Engineer: The site features a tryptophan on a helix of the target, a nuclear transport factor 2 family protein from Agrococcus. The binder is an 83-residue minibinder.

Target: MASTARDLRPDLPEPIERALSAMRDHDWAALAEVVHPDVVWHLMGSPGFSMRGRESYLWRVRLGGMGCRKPGTVLRAQETFNGRHILELEDAAGARVLDIIRLEHDLIREEWEMVLEGPRQQSIADAAR

Starting binder: MRRELSEEERRELFKEFMRAFRRKARRYRRLKRAGASEEVLEAVLRSMGRLFSAFMASGGYSYNFGEEFAEQFKEIFEILDAA

This is the structural model for those sequences.
């Protein structure tokens, strides 16, 4: 659905607001403009894994967004004492995730994602078909 | 997830996920090269997204080999880019 500028969160840096708007609008070119070419994305776990590079980041975000029926929402946002930005997000499938973003020169340079509560009721076997 | 998965269970979930994920990426490439409509191509990408979300929810992502996982994801994204 349409987004508007009045949905901007005043406690979020402009690059993050632009990234969220781009994701909502499926504007992948706009998203690329706020992502560092050498971005690193971490899926936190025990152990987790990491991927490097803007193209991988964009595909990861695109596929994640296309798996939801509706765009997610920002439930909470804050900045840490070391300058990282913590977002708590809830997607349309009911998953809750924690995203920690580090910016460098107004670009998303590093992102850590932790799944707080998984989406409801779809198994890998069902989704694999 | 209701119970803690063993490392073996997580490894098998990752293998199942990755086989299916790669299969869908190859289907996307095949359809795009054959001139399939944007609606058909988007349906494949949505199917990949649902599979990725299911994997994230399963707990399987917490069991990985680091470099091996990253390499397999990179290969799949290259398939999508080559289409």
């Amino acid at each position: 659905m349409a987004s508007t500028a009045r949905d901007l969160r005043p406690d979020l840096p402009e690059p993050i607001e632009r990234a969220l708007s781009a994701m909502r609008d499926h504007d992948w070119a706009a998203l690329a403009e706020v992502v560092h070419p050498d971005v690193v994305w971490h899926l936190m776990g025990s152990p987790g894994f990491s991927m490097r590079g803007r193209e991988s980041y964009l595909w990861r975000v695109r596929l994640g967004g296309m798996g939801c029926r509706k765009p997610g929402t920002v439930l909470r946002a804050q900045e840490t004492f070391n300058g990282r930005h913590i977002l708590e997000l809830e997607d349309a499938a009911g998953a809750r995730v924690l995203d920690i973003i580090r910016l460098e020169h107004d670009l998303i340079r590093e992102e850590w994602e932790m799944v707080l509560e998984g989406p409801r009721q779809q198994s890998i076997a069902d989704a694999a078909r | 997830m209701r119970r803690e998965l063993s490392e073996e269970e997580r490894r098998e979930l990752f293998k199942e996920f990755m086989r299916a994920f790669r299969r869908k990426a190859r289907r996307y490439r095949r359809l795009k090269r054959a001139g399939a409509s944007e609606e058909v191509l988007e349906a494949v990408l949505r199917s990949m997204g649902r599979l990725f979300s299911a994997f994230m929810a399963s707990g399987g992502y917490s069991y990985n080999f680091g470099e091996e996982f990253a390499e397999q994801f990179k290969e799949i994204f290259e398939i999508l880019d080559a289409a």

Analyst: All structures and binding effects here are computed, with nothing measured. That tryptophan, Trp59, meets binder Leu45, Phe77, Leu80 and Asp81. Throughout, swapped residues are the binder's, and the residues they touch are the target's.

Engineer: Ala57 rests on Pro119, Gly66 has no steady partner, and Ala70 grazes Ser50. With Ala57→Thr, Gly66→Ser and Ala70→Glu, would binding get stronger?

Analyst: Yes, it is predicted to strengthen, making this the running best. Thr57 hydrogen-bonds to Gln121 and Ser66 to the Ser50 backbone. Glu70 lies against Met51, bonds to the Arg52 backbone and forms a salt bridge with its side chain. Pairing the strand's polar groups probably helps, though the swaps share the credit.

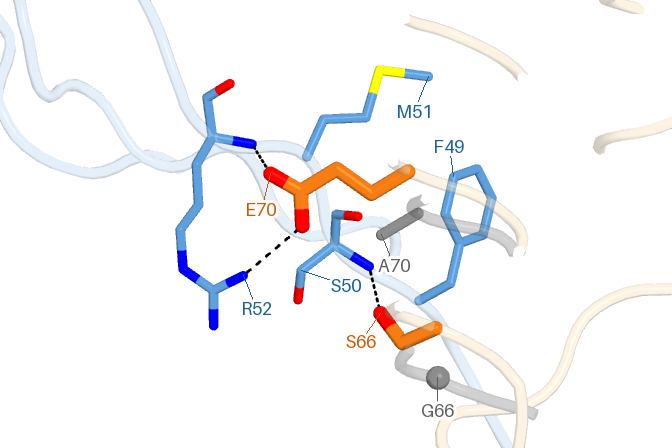
Ala70→Glu and Gly66→Ser beside target Phe49, Ser50, Met51 and Arg52, with old side chains gray, new ones orange and the target blue. Throughout, dashed lines are the polar contacts of just the one model drawn; the discussion ignores those that don't recur across predictions.

Engineer: Phe52 touches Met51 and Arg60, Tyr63 lines Pro47 through Phe49, and Leu80 meets Trp59. Is the design with Phe52→Met, Tyr63→Gln and Leu80→Val worse at binding than the running best?

Analyst: Yes, far worse in the prediction. The binder shifts, and Met52 and Gln63 find no steady partners, while Val80 still reaches Trp59. Losing both aromatic rings may unseat it.

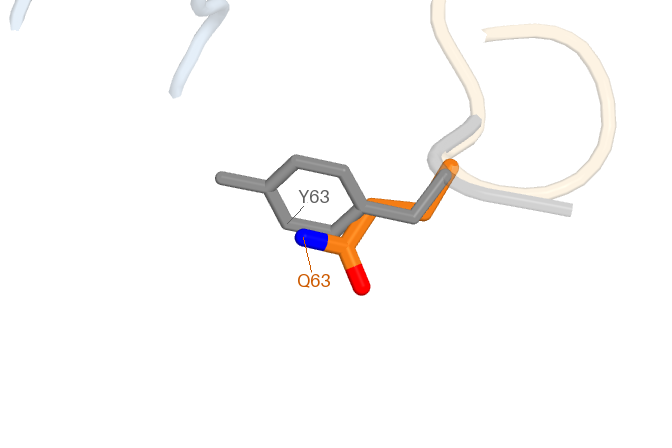
Tyr63→Gln with the old binder laid onto the new pose, and no target residue near enough to draw.

Engineer: Leu13 touches Ile124, and Phe77 sits against Met51, Ser56 and Trp59. Will the target be bound less tightly after Leu13→Met and Phe77→Tyr?

Analyst: Yes, much less tightly, the model suggests. It cannot place the binder reliably, so no contacts explain the loss.

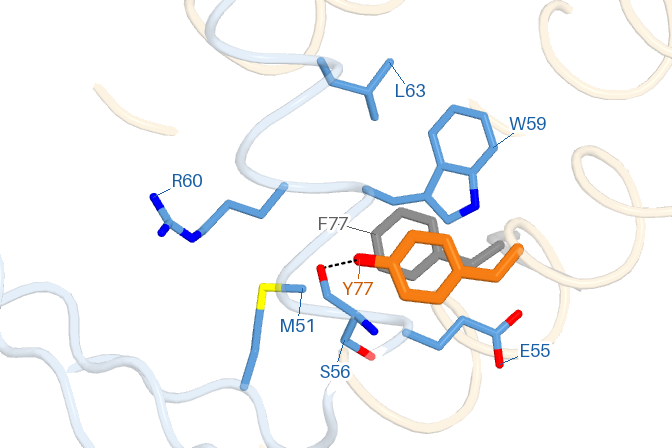
Phe77→Tyr with target Met51, Ser56 and Trp59.

Engineer: Ala20 meets Ala128, Ser53 skims Pro119, and Phe69 lies on Phe49. Is a design with Ala20→Leu, Ser53→Asn and Phe69→Ala expected to keep, gain or lose binding?

Analyst: It is expected to gain, and becomes the running best. Asn53 hydrogen-bonds to the backbones of Gly64 and Gly67, Leu20 only brushes Ala128, and Ala69 lets go of Phe49. Glycines leave their backbone accessible to an amide, so Asn53 is the plausible contributor.

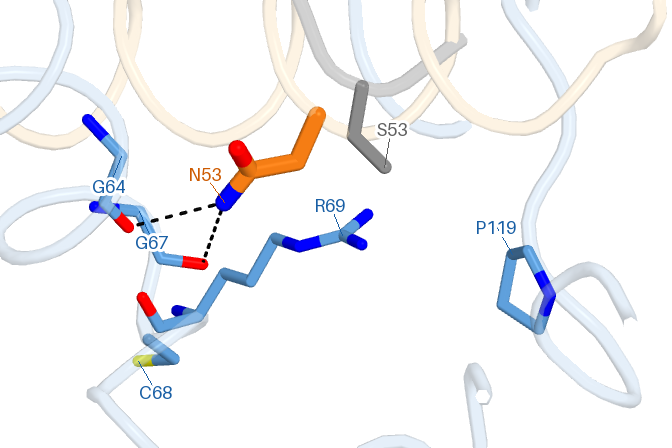
Ser53→Asn near target Gly64, Gly67 and Arg69.

Engineer: Phe52 touches Met51 and Arg60, while Phe73 covers Phe49 and Met51. What's the effect of Phe52→Leu with Phe73→Leu?

Analyst: Neutral, as predicted, so neither is kept. Leu52 makes only glancing contact, but Leu73 retains both partners. A sizeable nonpolar side chain may suffice there.

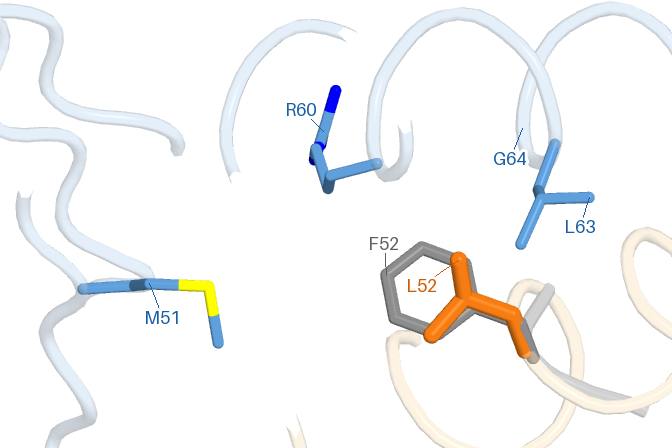
Phe52→Leu by target Met51, Arg60 and Leu63.

Engineer: Phe52 still meets Met51 and Arg60, and Met56 touches Trp41 and Leu43. Should I expect Phe52→Met with Met56→Phe to boost binding?

Analyst: Yes, a boost is predicted, and both join the running best. Met52 lies against Arg60 and Leu63, while Phe56 spans Trp41, Leu43, Phe49 and Arg60. The ring seems to fill a largely nonpolar hollow. Met52 also appeared in an earlier losing design, so its value may depend on its neighbours.

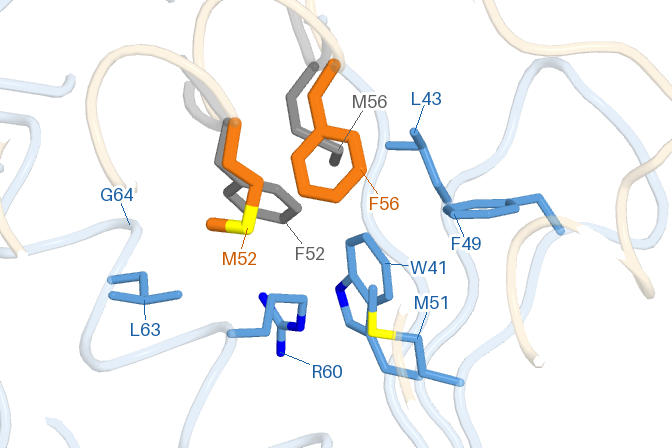
Met56→Phe and Phe52→Met among target Trp41, Leu43, Phe49, Arg60 and Leu63.

Engineer: Gly49 grazes Leu63 and Gly67, Phe55 touches Ile124, and Tyr61 touches Leu43. Would Gly49→Glu, Phe55→Arg and Tyr61→Ala strengthen binding?

Analyst: No, it is predicted to weaken sharply. Glu49 presses on Leu63 and Cys68, Arg55 leaves Ile124, and Ala61 has no steady partner. Binder Asn53 also loses its Gly64 bond. Charges probably suit this greasy surface poorly.

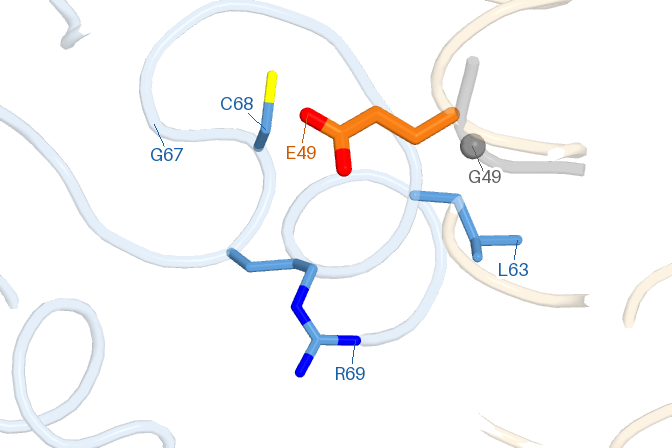
Gly49→Glu beside target Leu63, Gly67 and Cys68.

Engineer: Leu45 contacts Trp59, Leu63 and Met66, Gly49 skims Leu63 and Gly67, and Phe73 covers Phe49 and Met51. Is the design with Leu45→Ile, Gly49→Thr and Phe73→Gly a worse binder?

Analyst: Yes, far worse by prediction, with no trustworthy placement to inspect. Glycine removes a packing side chain, and beta-branched residues favor helices less than leucine does, but those explanations are guesses.

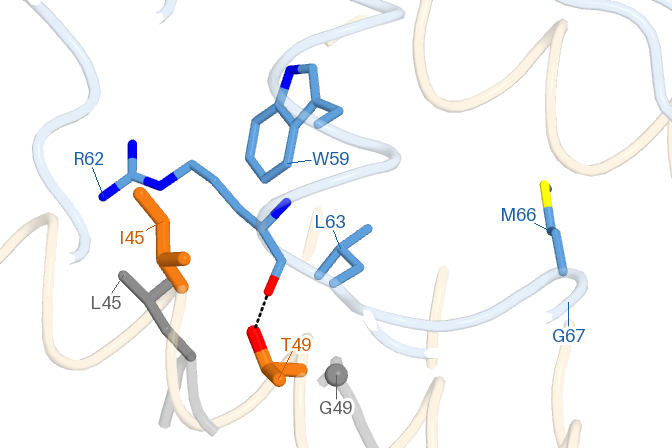
Leu45→Ile and Gly49→Thr with target Trp59, Leu63, Met66 and Gly67.

Engineer: Leu51 meets Ile124 and Ala128, Glu70 pairs with Arg52, and Leu80 touches Trp59. Will binding be less tight after Leu51→Phe, Glu70→Leu and Leu80→Ala?

Analyst: Yes, the modelled binding is much looser. Phe51 adds Ala127, and Ala80 still touches Trp59. Leu70 rests on Ser50 and Met51 but cannot bond to Arg52, which is the likeliest cost.

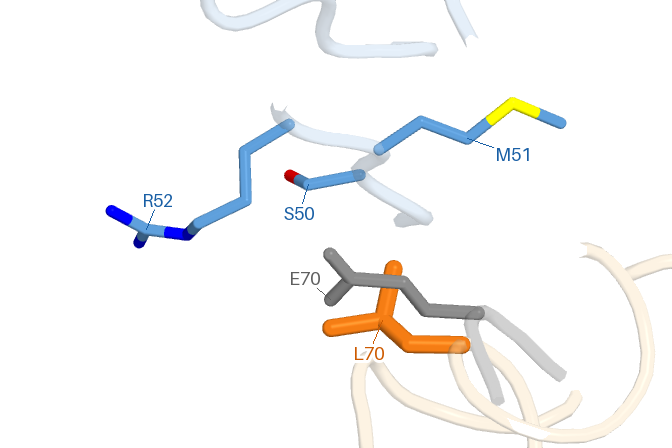
Glu70→Leu by target Ser50, Met51 and Arg52.

Engineer: Arg46 lies on Met66, Phe73 on Phe49 and Met51, and Phe77 on Met51, Ser56 and Trp59. Would Arg46→Leu, Phe73→Tyr and Phe77→Tyr keep, gain or lose binding?

Analyst: They are expected to lose a great deal. All retain their partners, yet binder Asn53 loses its Gly64 bond and Phe56 leaves Trp41. The added hydroxyls may fit badly in this nonpolar patch and disturb packing elsewhere.

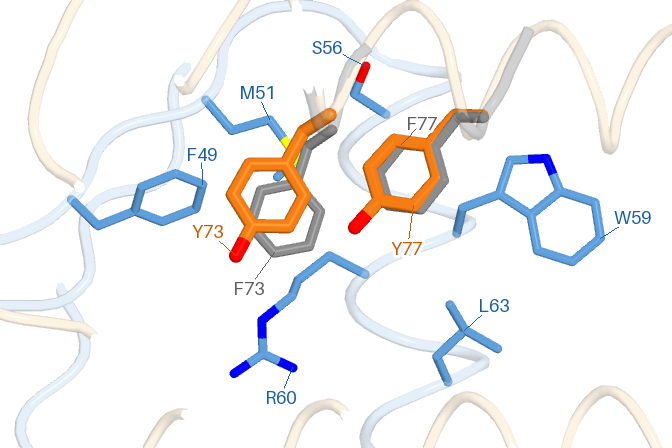
Phe77→Tyr and Phe73→Tyr against target Phe49, Met51 and Trp59.

Engineer: Phe56 fills its hollow by Trp41, Ala69 now touches Phe49, and Leu80 meets Trp59. What's the effect of Phe56→Ile, Ala69→Val and Leu80→Met?

Analyst: Negative, the model says. Val69 and Met80 keep their partners, but Ile56 reaches only Leu43. It appears too short to replace the ring.

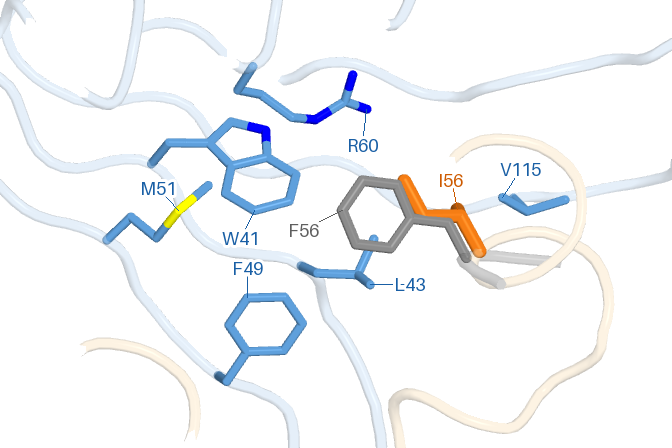
Phe56→Ile among target Trp41, Leu43, Phe49 and Arg60.

Engineer: Ala69 touches Phe49, Glu70 pairs with Arg52, and Phe73 covers Phe49 and Met51. Should I expect a boost from Ala69→Met, Glu70→Gln and Phe73→Thr?

Analyst: No, expect a decline. Met69 stays on Phe49, and Gln70 hydrogen-bonds to Arg52 and the Ser50 backbone, but the salt bridge is gone. Thr73 hardly reaches its partners. Lost charge and lost bulk could both matter.

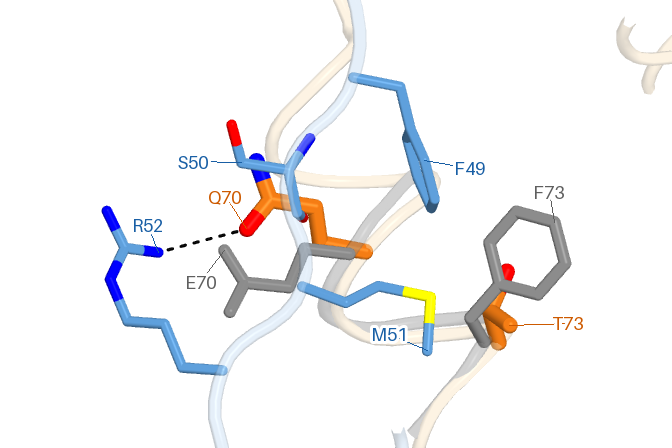
Glu70→Gln and Phe73→Thr along target Phe49, Ser50, Met51 and Arg52.

Engineer: Asn53 bonds to the Gly64 backbone, and Phe73 lies on Phe49 and Met51. If the binder carried Asn53→Thr and Phe73→Tyr, would binding get stronger?

Analyst: No, a steep weakening is predicted. Thr53 merely brushes Pro119, while Tyr73 keeps its partners. Threonine probably cannot reach Gly64, although Tyr73 has now featured in both this loss and an earlier one.

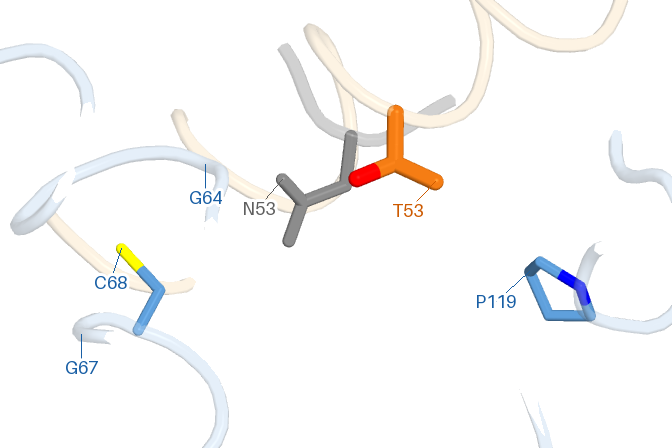
Asn53→Thr near target Gly64, Gly67 and Pro119.

Engineer: Lys24 bonds to the Ala128 backbone, Arg50 rests on Gly67, and Glu70 pairs with Arg52. Is the design with Lys24→Val, Arg50→Met and Glu70→Ser worse than the running best?

Analyst: Yes, its computed binding is far worse. Val24 loses contact, and Met50 and Ser70 only skim the target. Binder Leu13 and Leu51 also leave Ile124. Polar anchors seem to be lost at both ends of the site.

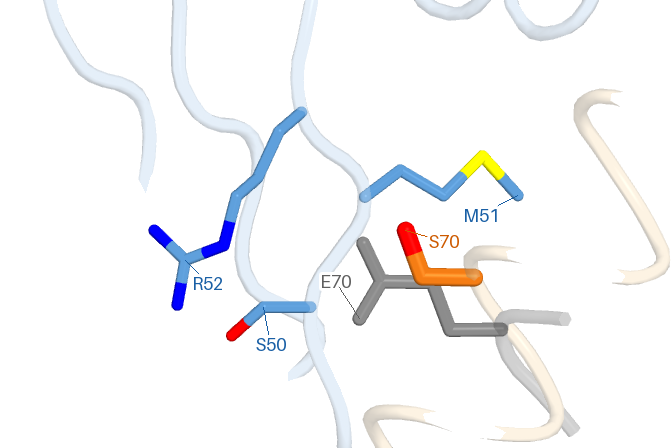
Glu70→Ser beside target Ser50, Met51 and Arg52.

Engineer: Glu42 touches Met66, Leu51 meets Ile124 and Ala128, and Ser66 grazes Gly48 through Ser50. Will the target be held less tightly after Glu42→Leu, Leu51→Tyr and Ser66→Phe?

Analyst: No, about as tightly in the prediction, and the running best stands. Leu42 keeps Met66, Tyr51 moves to Ala127, and Phe66 has no steady partner. These positions appear tolerant.

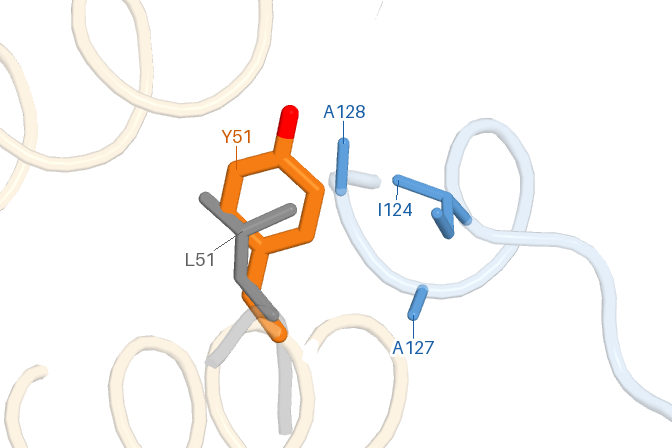
Leu51→Tyr by target Ile124, Ala127 and Ala128.

Engineer: Arg46 rests on Met66, and Phe77 on Met51, Ser56 and Trp59. Is Arg46→Asn with Phe77→Tyr likely to keep, gain or lose binding?

Analyst: Likely to lose, by the model. Asn46 drops Met66, Tyr77 keeps its partners, and binder Asn53 loses its Gly64 bond. Every design with Tyr77 has fared worse, which casts suspicion on the hydroxyl, though that swap never comes alone.

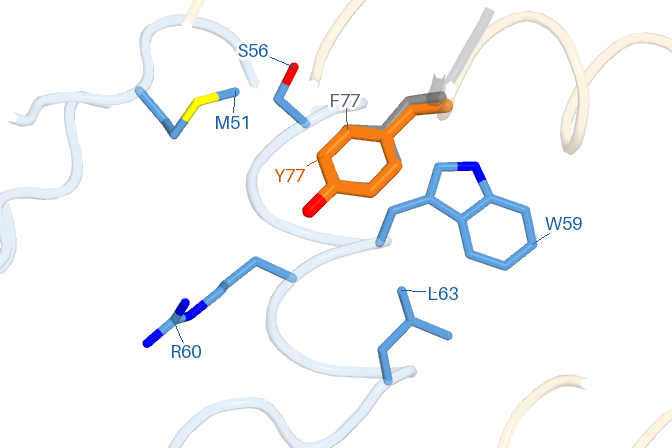
Phe77→Tyr against target Met51, Ser56, Trp59 and Leu63.

Engineer: Leu13 touches Ile124, Leu45 meets Trp59, Leu63 and Met66, and Tyr63 lies on Ser46 and Pro47. What do Leu13→Phe, Leu45→Phe and Tyr63→Ile do to binding?

Analyst: The predicted effect is negative. Phe45 adds Arg62, but Phe13 loses Ile124 and Ile63 only skims the loop. The extra contact apparently cannot offset those losses.

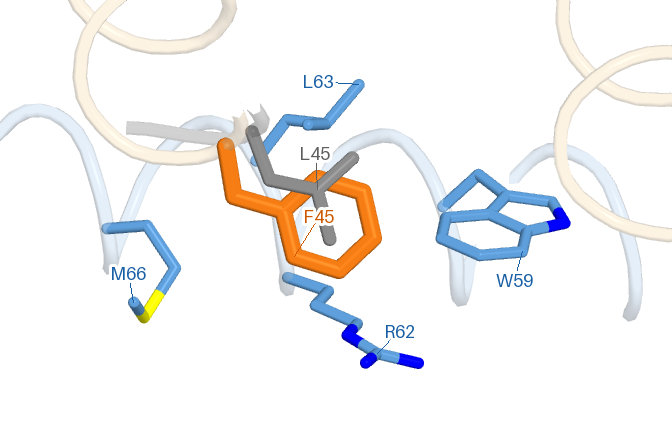
Leu45→Phe among target Trp59, Arg62, Leu63 and Met66.

Engineer: Arg2 and Ser62 have no steady partners, and Tyr61 touches Leu43. Should I expect Arg2→Trp, Tyr61→Trp and Ser62→His to boost binding?

Analyst: No, expect essentially no change, so they are not kept. Neither tryptophan finds steady contact, while His62 reaches Ser46. Small losses and gains along this loop may cancel.

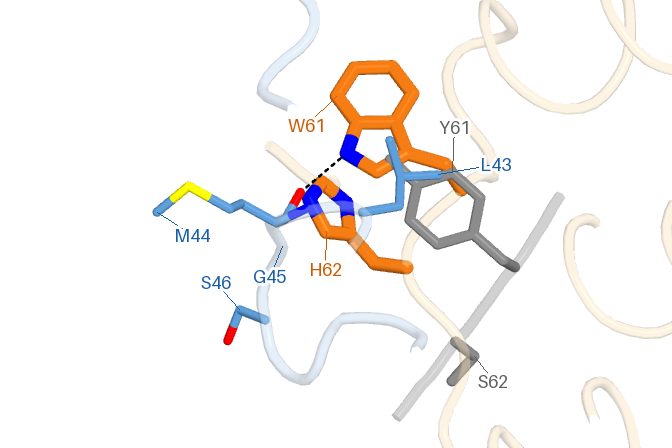
Tyr61→Trp and Ser62→His near target Leu43, Gly45 and Ser46.

Engineer: Which design is best overall?

Analyst: The one carrying Ala20→Leu, Phe52→Met, Ser53→Asn, Met56→Phe, Ala57→Thr, Gly66→Ser, Phe69→Ala and Ala70→Glu. It is predicted to bind far better than the start, with a confidently modelled interface.

Final binder: MRRELSEEERRELFKEFMRLFRRKARRYRRLKRAGASEEVLEAVLRSMGRLMNAFFTSGGYSYNFSEEAEEQFKEIFEILDAA

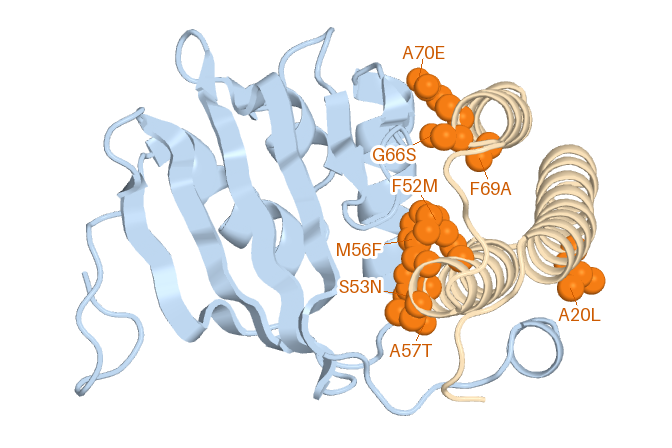
The whole final complex, with the target pale blue, the binder pale orange and side chains that differ from the start as orange spheres.

Engineer: What does this target want from a binder?

Analyst: The predictions favor a nonpolar core with polar anchors around it. Binder Phe56 fills the hollow by target Trp41, Leu43 and Phe49, with Met52 alongside. Binder position 73 suits phenylalanine or leucine over target Phe49 and Met51, while binder Leu45, Phe77 and Leu80 surround target Trp59. Binder Leu13 and Phe55 cover target Ile124.

The favored anchors are binder Glu70, charged against target Arg52, and binder Asn53 and Lys24, bonding to the target backbone at Gly64 and Ala128.

Since swaps always come in groups, the cautions are inferences. In the binder, the predictions disfavor tyrosine at 73 or 77, small residues at 73, isoleucine at 56, larger residues for Gly49, and replacing Tyr63 or Glu70.